Q: What are we starting from?
Target, a bacterial HTH ArsR-type domain protein: MDTLFSGLISSKTRIRLLVRFFFNPEARSYLRELAKELDVSTNAVREELNQLRKTGLLTSEKNGRSVIYAANTKHPLFPELKSMVGKFLGLDQLIESILTRLGDLEKAYIIDDYAEGKDTGIIDLILVGNIDPYHLNDLSRKTERYIKRKIRTLVLTIEEFKSFEPTLVTRPNLLVWTRQKQR
Starting binder, 66 residues: DDDDDDERKYLVYLRIYLQEVKRQLRARIKYFKKKGESEEYIKPYEGLLEIAEIFEDEVEEELEAL

The predicted pose of the binder on its target:
């Protein structure tokens, strides 16, 4: 056990920063907002952001007096980092469990706040396919314990999704899984 | 308790995944150093390795707390 704090922000803060930027590649945040969101000092956040920028995994740019941070999606290792974050969040596990245990998943979307990169604490997930809602609820609750965020799900059949799709394209959405089409 | 068994199984899976990520990154870094690639080319891989270590350390802490 290492009881001595290293003087850096905890590994939990580092992980929350990684999740914040690499779960949705379009996520953006200002330093002060991020510090408030994570409930840590601006100096602590700045130190972690500097490490991520040194590796080229984050970018920053000025917007007026503020600096906007974002994932560098052009980085050659971005897909690997995104995959690692997804597995750590447990959403990849949730989707994998749906695929193997609960039914026939066609597509999965995150919508609204999280699709815009806003970490409001509630992830709105749309699942298209023939999914057992009872077991989905159980899997969702287990995932919520790991990611410390609420998951709300909307399950749609393929037919229902056809009716819903015009509404989906008018709101923030992020496709997080889709069935590969056979030829 | 029984809820902890499910969480433990997930954390063990995640630990195994992260250990494999680290192994692959170390092998790639070793190869690039032998090939004489620049530090600038190698630095992103070392950065991702450090991130994988951060995630693995958190997983180990969570496992020890169960």
């Amino acid at each position: 056990m290492d009881t001595l704090f290293s003087g850096l922000i905890s590994s939990k803060t580092r992980i929350r920063l990684l999740v914040r930027f690499f779960f949705n590649p379009e996520a953006r945040s200002y330093l002060r907002e991020l510090a408030k969101e994570l409930d840590v000092s601006t100096n602590a956040v700045r130190e972690e952001l500097n490490q991520l920028r040194k590796t080229g995994l984050l970018t920053s740019e000025k917007n007026g007096r503020s600096v906007i941070y974002a994932a560098n999606t052009k980085h050659p290792l971005f897909p690997e980092l995104k995959s690692m974050v997804g597995k750590f969040l447990g959403l990849d596990q949730l989707i994998e469990s749906i695929l193997t245990r609960l039914g026939d998943l066609e597509k999965a979307y995150i919508i609204d706040d999280y699709a815009e990169g806003k970490d409001t604490g509630i992830i709105d997930l749309i699942l298209v396919g023939n999914i057992d809602p009872y077991h989905l609820n159980d899997l969702s609750r287990k995932t919520e314990r790991y990611i410390k965020r609420k998951i709300r799900t909307l399950v749609l059949t393929i037919e229902e999704f056809k009716s819903f799709e015009p509404t989906l394209v008018t709101r923030p959405n992020l496709l997080v899984w889709t069935r590969q089409k056979q030829r | 308790d029984d809820d902890d068994d499910d969480e433990r199984k997930y954390l063990v899976y995640l630990r195994i995944y992260l250990q494999e990520v680290k192994r692959q990154l170390r092998a790639r870094i070793k190869y690039f150093k032998k090939k004489g690639e620049s530090e600038e080319y190698i630095k992103p891989y070392e950065g991702l390795l450090e991130i994988a270590e951060i995630f693995e350390d958190e997983v180990e802490e969570e496992l020890e707390a169960l």

A: The binder lays two helices against the target. In the first, Tyr10, Leu14 and Tyr17 line the target's stretch from Met84 to Gly90, while acidic residues near the start reach its Lys142, Arg145 and Tyr146. In the second, Leu48, Ile51 and Phe55 cover a nonpolar patch that includes the target's Ile15, Leu18, Leu81 and Met84. Every structure and outcome here is a computed estimate, not a measurement.

Q: The first mutant combines Leu14 to Phe, Phe55 to Tyr, Glu58 to Met and Glu62 to Tyr. Leu14 and Phe55 flank the target's Phe88, and both glutamates pair with its Lys12. What happens?

A: Predicted affinity falls sharply, and the binder has no reliable placement. Lost salt bridges or crowding could be responsible, but no single mutation can be blamed.

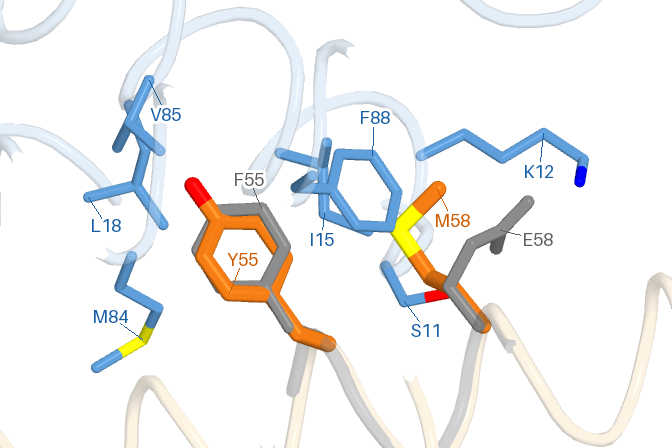
Phe55 to Tyr and Glu58 to Met, overlaid on the earlier pose near the target's Lys12, Ile15 and Phe88, with old side chains gray, new ones orange and target residues blue. Dashes in these pictures mark polar contacts in a single prediction; the discussion ignores those that don't recur across predictions.

Q: What about Leu14 to Gln alone? The leucine rests against the target's Lys87 and Phe88.

A: This is a poorer predicted binder. Gln14 hydrogen-bonds to the backbone of both residues, while the binder's Tyr10 loses its bond to Phe88. Nonpolar packing seems worth more here.

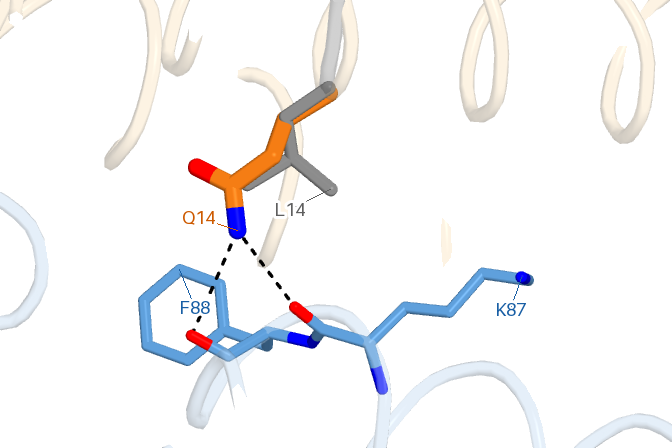
Leu14 to Gln beside the target's Lys87 and Phe88.

Q: Leu48 contacts the target's Leu77, Leu81 and Met84. How does Leu48 to Ile fare?

A: Predicted affinity rises, making this the running best. Ile48 trades Met84 for the target's His75, and the binder's Pro44 meets the target's Pro76. Branching closer to the backbone may seat this end of the helix better.

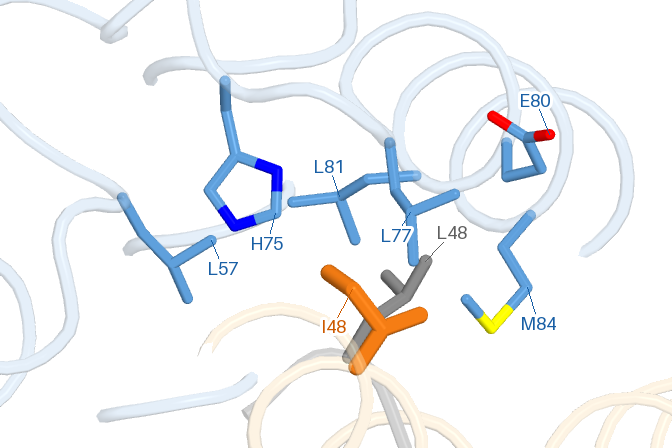
Leu48 to Ile among the target's His75, Leu77, Leu81 and Met84.

Q: With Ile48 in place, what does Leu14 to Gln do? Leu14 still touches the target's Lys87 and Phe88.

A: It is predicted to diminish binding again. The same backbone hydrogen bonds form, and apparently still cannot replace leucine's packing.

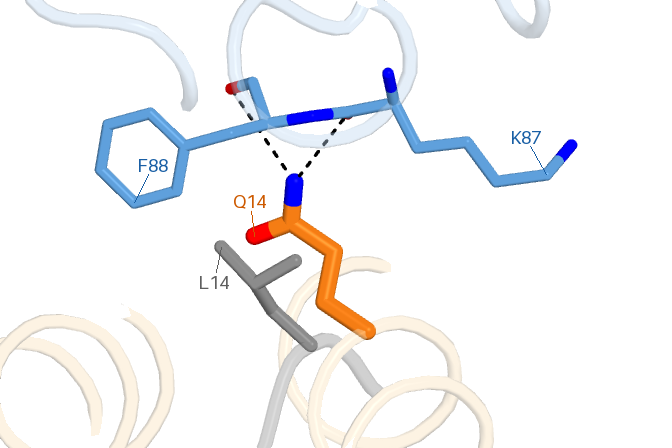
Leu14 to Gln at the target's Lys87 and Phe88.

Q: And Ala52 to Leu, where the alanine only grazes the target's Met84?

A: Predicted affinity falls steeply. Leucine also merely brushes Met84, and the binder's Phe55 loses the target's Val85, although contacts appear elsewhere. Perhaps the extra bulk shifts the helices; the contacts alone don't explain so large a drop.

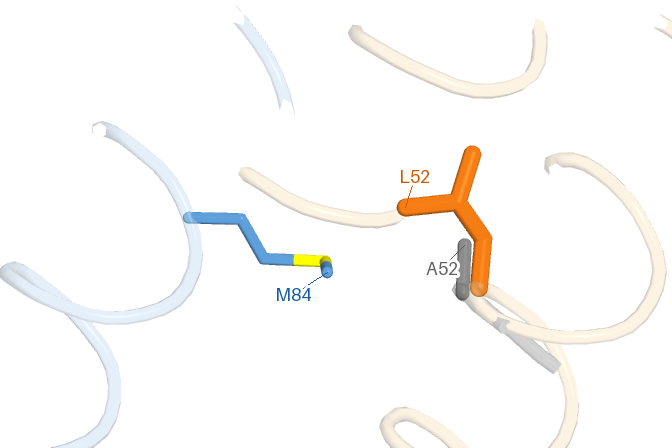
Ala52 to Leu next to the target's Met84.

Q: Take Pro44 to Ala, Tyr45 to His, Gly47 to Leu and Ile48 to Val together. Pro44 touches the target's Pro76, Tyr45 its Leu77, and Ile48 its His75, Leu77 and Leu81. Gly47 has no consistent partner.

A: The mutant is a better predicted binder and becomes the running best. Leu47 reaches the target's Leu52, Thr55 and Leu57, and Val48 sits against its Leu57, Leu77 and Leu81. His45 keeps Leu77, while Ala44 makes only light contact. Covering more nonpolar surface plausibly helps, as could removing proline and glycine from a helix, but the credit is shared.

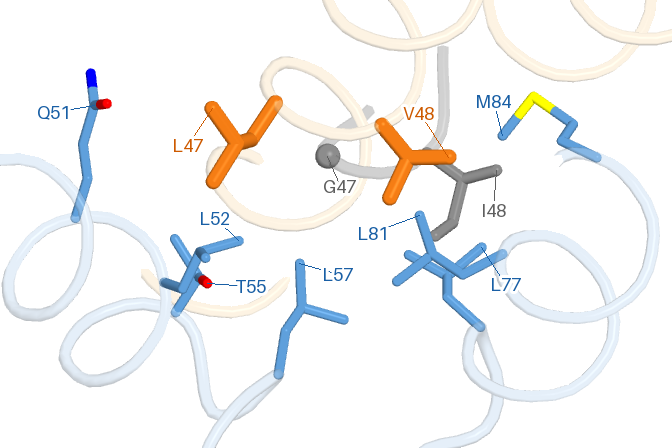
Ile48 to Val and Gly47 to Leu near the target's Leu52, Thr55, Leu57, Leu77 and Leu81.

Q: How about Lys43 to Met, Leu47 to Val, Ala52 to Val and Phe55 to Tyr? Lys43 skims the target's Thr55 and Ala52 its Met84. Leu47 has the contacts just described, and Phe55 spans the target's Ile15, Leu18, Met84, Val85 and Phe88.

A: Together they are predicted to diminish binding. Met43 and Val52 make firmer contact, but Val47 retains only Leu57, and Tyr55 only Ile15 and Phe88. The binder's Tyr17 also loses its hydrogen bonds. Thinner nonpolar packing is a likely cause, though no mutation is isolated.

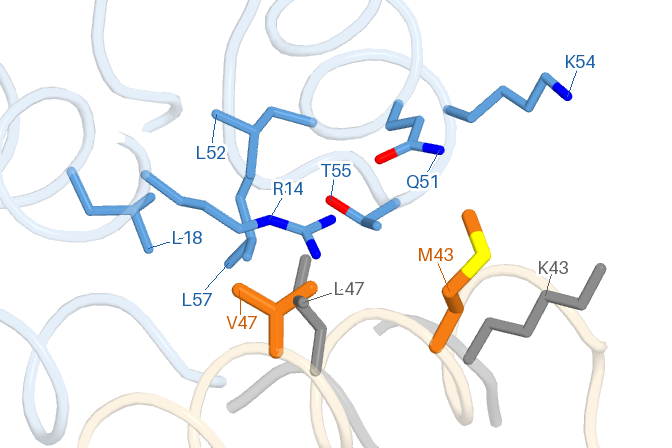
Leu47 to Val and Lys43 to Met near the target's Leu52, Lys54, Thr55 and Leu57.

Q: Consider Asp6 to Asn, Tyr10 to Phe, Tyr17 to His and Leu47 to Phe. Asp6 has no steady contact. Tyr10 hydrogen-bonds to the target's Lys87 backbone, Tyr17 to its Ser83 and Met84 backbone, and Leu47 sits by its Thr55.

A: Predicted affinity falls. Phe47 extends to the target's Leu4, Phe5 and Gln51, and Asn6 brushes its Tyr146, but Phe10 and His17 make none of the tyrosines' hydrogen bonds. That loss may outweigh the added packing.

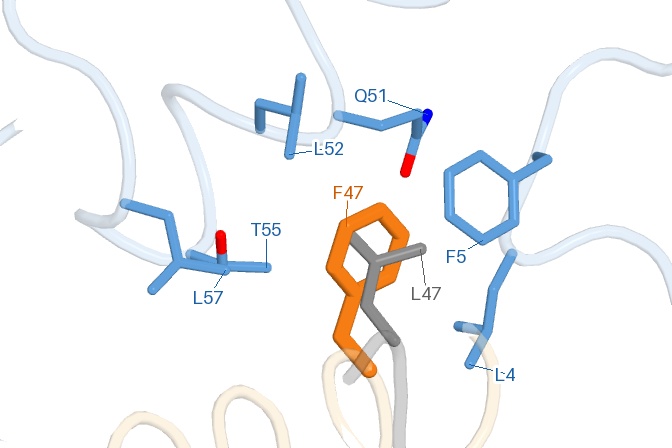
Leu47 to Phe among the target's Leu4, Phe5, Gln51, Leu52, Thr55 and Leu57.

Q: What of Lys43 to Leu alone, given lysine's faint contact with the target's Thr55?

A: Predicted affinity holds steady, so Lys43 stays. Leucine lies against the target's Leu4, Lys54 and Thr55, probably too near the interface's edge to matter.

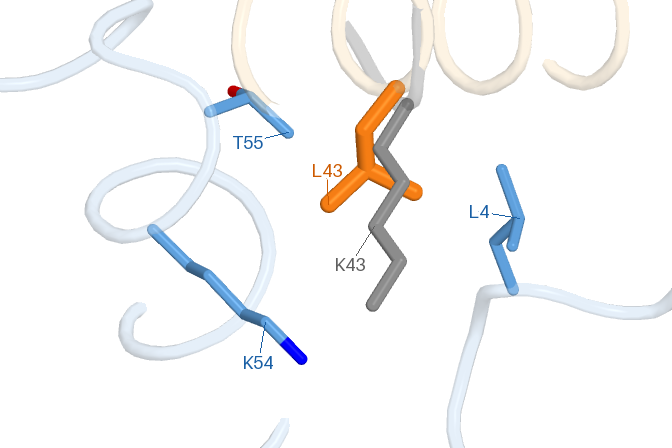
Lys43 to Leu by the target's Leu4, Lys54 and Thr55.

Q: Ala44 lightly touches the target's Thr55, Leu57, His75 and Leu77. What does Ala44 to Val bring?

A: No real change in predicted binding. Valine meets those residues more fully, but the binder's Tyr41 loses the target's Pro76, which may offset the gain.

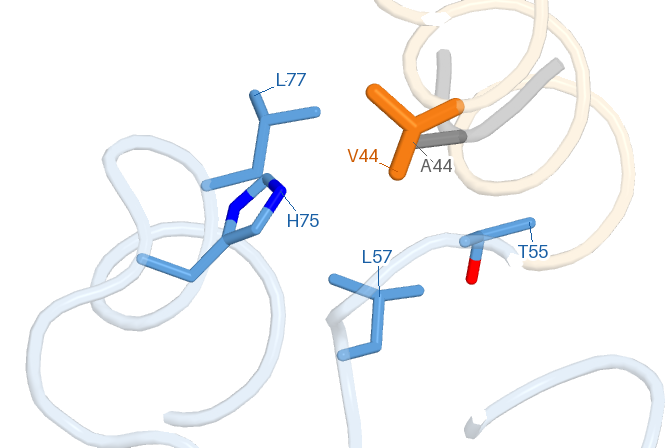
Ala44 to Val among the target's Thr55, Leu57, His75 and Leu77.

Q: And Leu14 to Ala, at that contact with the target's Lys87 and Phe88?

A: It gives a poorer predicted binder. Alanine makes no lasting contact. Taken with glutamine, this suggests the position needs both reach and nonpolar character.

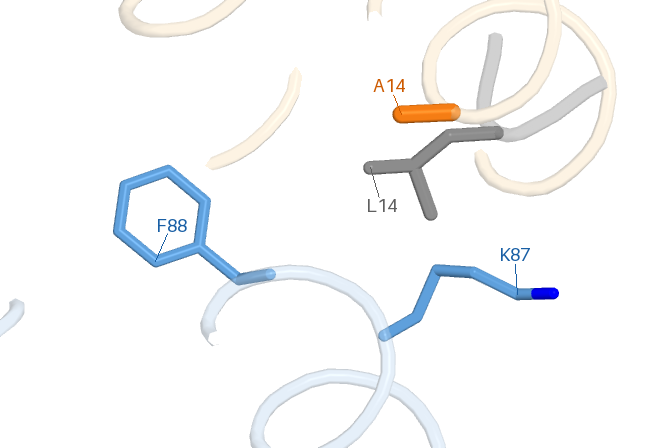
Leu14 to Ala opposite the target's Lys87 and Phe88.

Q: Another mutant has Asp3 to Phe, Glu40 to Lys, Val48 to Ser and Glu61 to Met. Asp3 lacks a regular partner, Glu40 touches the target's Thr55, Val48 its Leu57, Leu77 and Leu81, and Glu61 pairs with its Lys12.

A: Predicted affinity is about the same, and none is kept. Phe3 finds the target's Leu139, Lys142 and Thr143, and Lys40 keeps Thr55, while Ser48 loosens its contacts and Met61 loses the salt bridge. Gains and losses may cancel.

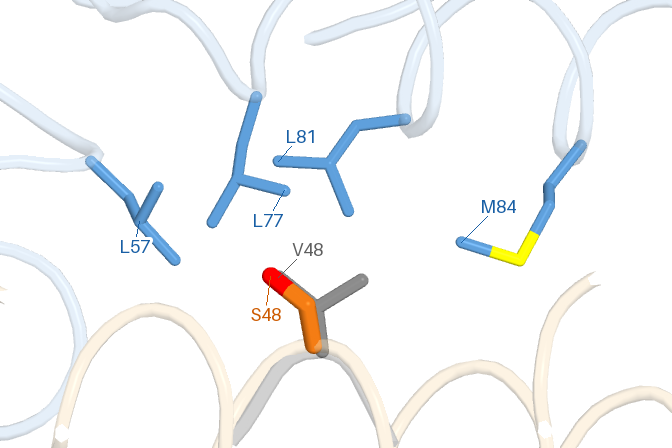
Val48 to Ser near the target's Leu57, Leu77, Leu81 and Met84.

Q: What does Lys43 to Tyr make of that glancing contact with the target's Thr55?

A: Predicted binding is essentially unchanged. Tyrosine lies along the target's Leu4, Lys54 and Thr55 and hydrogen-bonds to its Gln51, but these contacts seem to add little.

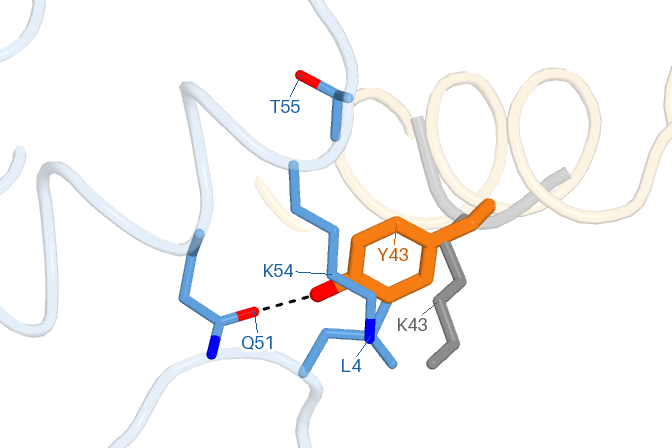
Lys43 to Tyr beside the target's Leu4, Gln51, Lys54 and Thr55.

Q: And reversing the charge near the target's Thr55, with Lys43 to Glu?

A: Predicted affinity stays level. Glutamate forms a salt bridge with the target's Lys54, but an exposed pair probably gains little over being surrounded by water.

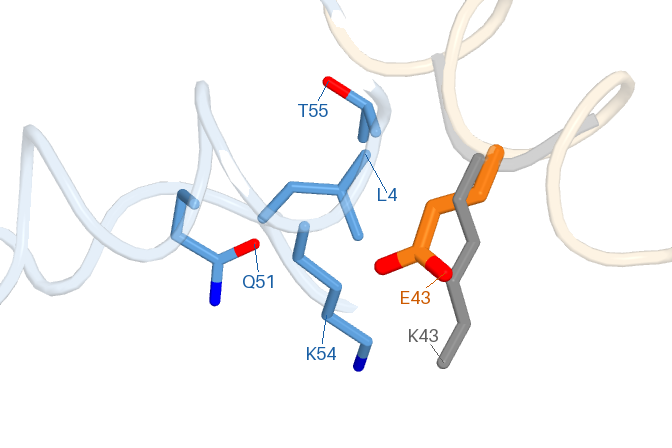
Lys43 to Glu near the target's Lys54 and Thr55.

Q: Glu58 pairs with the target's Lys12 and lies against its Ile15 and Phe88. What follows from Glu58 to Gln?

A: The mutant is a comparable predicted binder, and Glu58 remains. Glutamine keeps the Ile15 and Phe88 contacts without the salt bridge, so that charge appears dispensable.

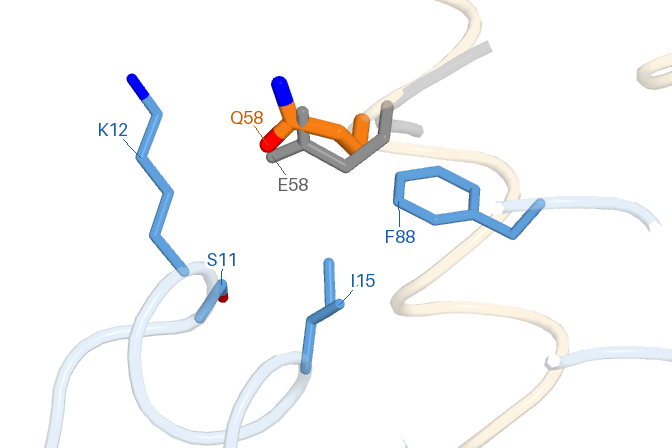
Glu58 to Gln by the target's Lys12, Ile15 and Phe88.

Q: Glu7 rests on the target's Tyr146. How does Glu7 to Arg turn out?

A: It is predicted to boost binding and joins the running best. Arg7 hydrogen-bonds to the backbone of the target's Tyr146 and Ile147, lies against its Lys148, and bonds backbone to backbone with its Arg145. Arginine can donate hydrogen bonds to the free carbonyls at a helix end, which probably outweighs repulsion from the target's nearby Arg149.

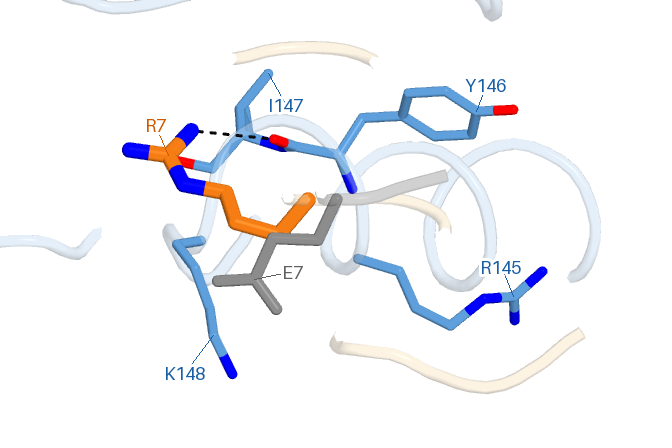
Glu7 to Arg, with the old binder overlaid on the new pose, at the target's Arg145, Tyr146, Ile147 and Lys148.

Q: Lys9 just brushes the target's Tyr146. What about Lys9 to Val?

A: Predicted affinity hardly moves, so Lys9 stays. Valine sits more firmly on Tyr146, apparently too small a contact to count.

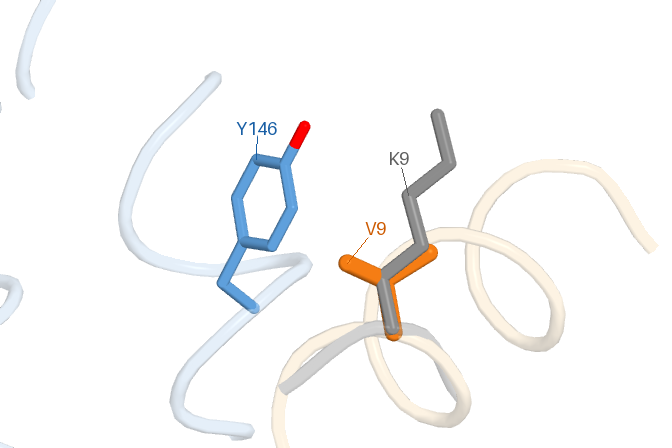
Lys9 to Val next to the target's Tyr146.

Q: Which design comes out best overall?

A: The one carrying Glu7 to Arg, Pro44 to Ala, Tyr45 to His, Gly47 to Leu and Leu48 to Val. It is a far better predicted binder than the start, with a confidently modelled interface.

Final sequence: DDDDDDRRKYLVYLRIYLQEVKRQLRARIKYFKKKGESEEYIKAHELVLEIAEIFEDEVEEELEAL

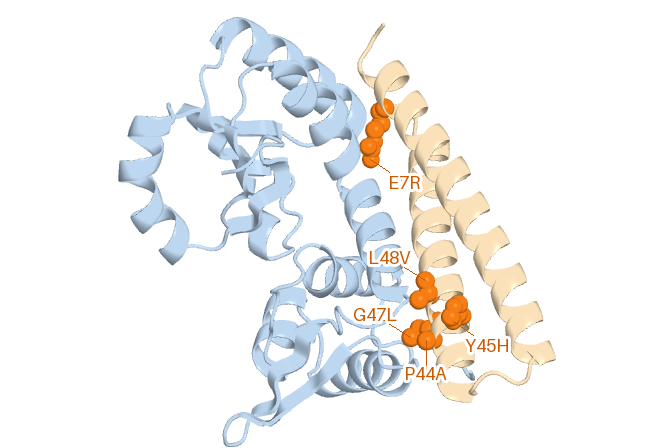
The final complex, with the target pale blue, the binder pale orange and side chains that differ from the start as orange spheres.

Q: What does this target want from a binder?

A: On the binder's first helix, the predictions favor arginine at 7 to engage the target's backbone around Tyr146, and leucine at 14 against its Lys87. Hydrogen-bonding tyrosines at 10 and 17 look worth keeping, though they are changed only in combination.

On the second helix, they favor nonpolar coverage: Leu47 and Val48 around the target's Leu52, Leu57 and Leu77, and Ile51 and Phe55 across its Ile15, Leu18, Leu81 and Phe88. Support for these individually is less direct, and serine at 48 is tolerated in one combination. Positions 9, 43, 44 and 58 accept the single substitutions tried.

The predictions argue against glutamine or alanine at 14 and bulk at 52, and cast doubt on tyrosine at 55. Extra contacts at the rim bring little predicted benefit.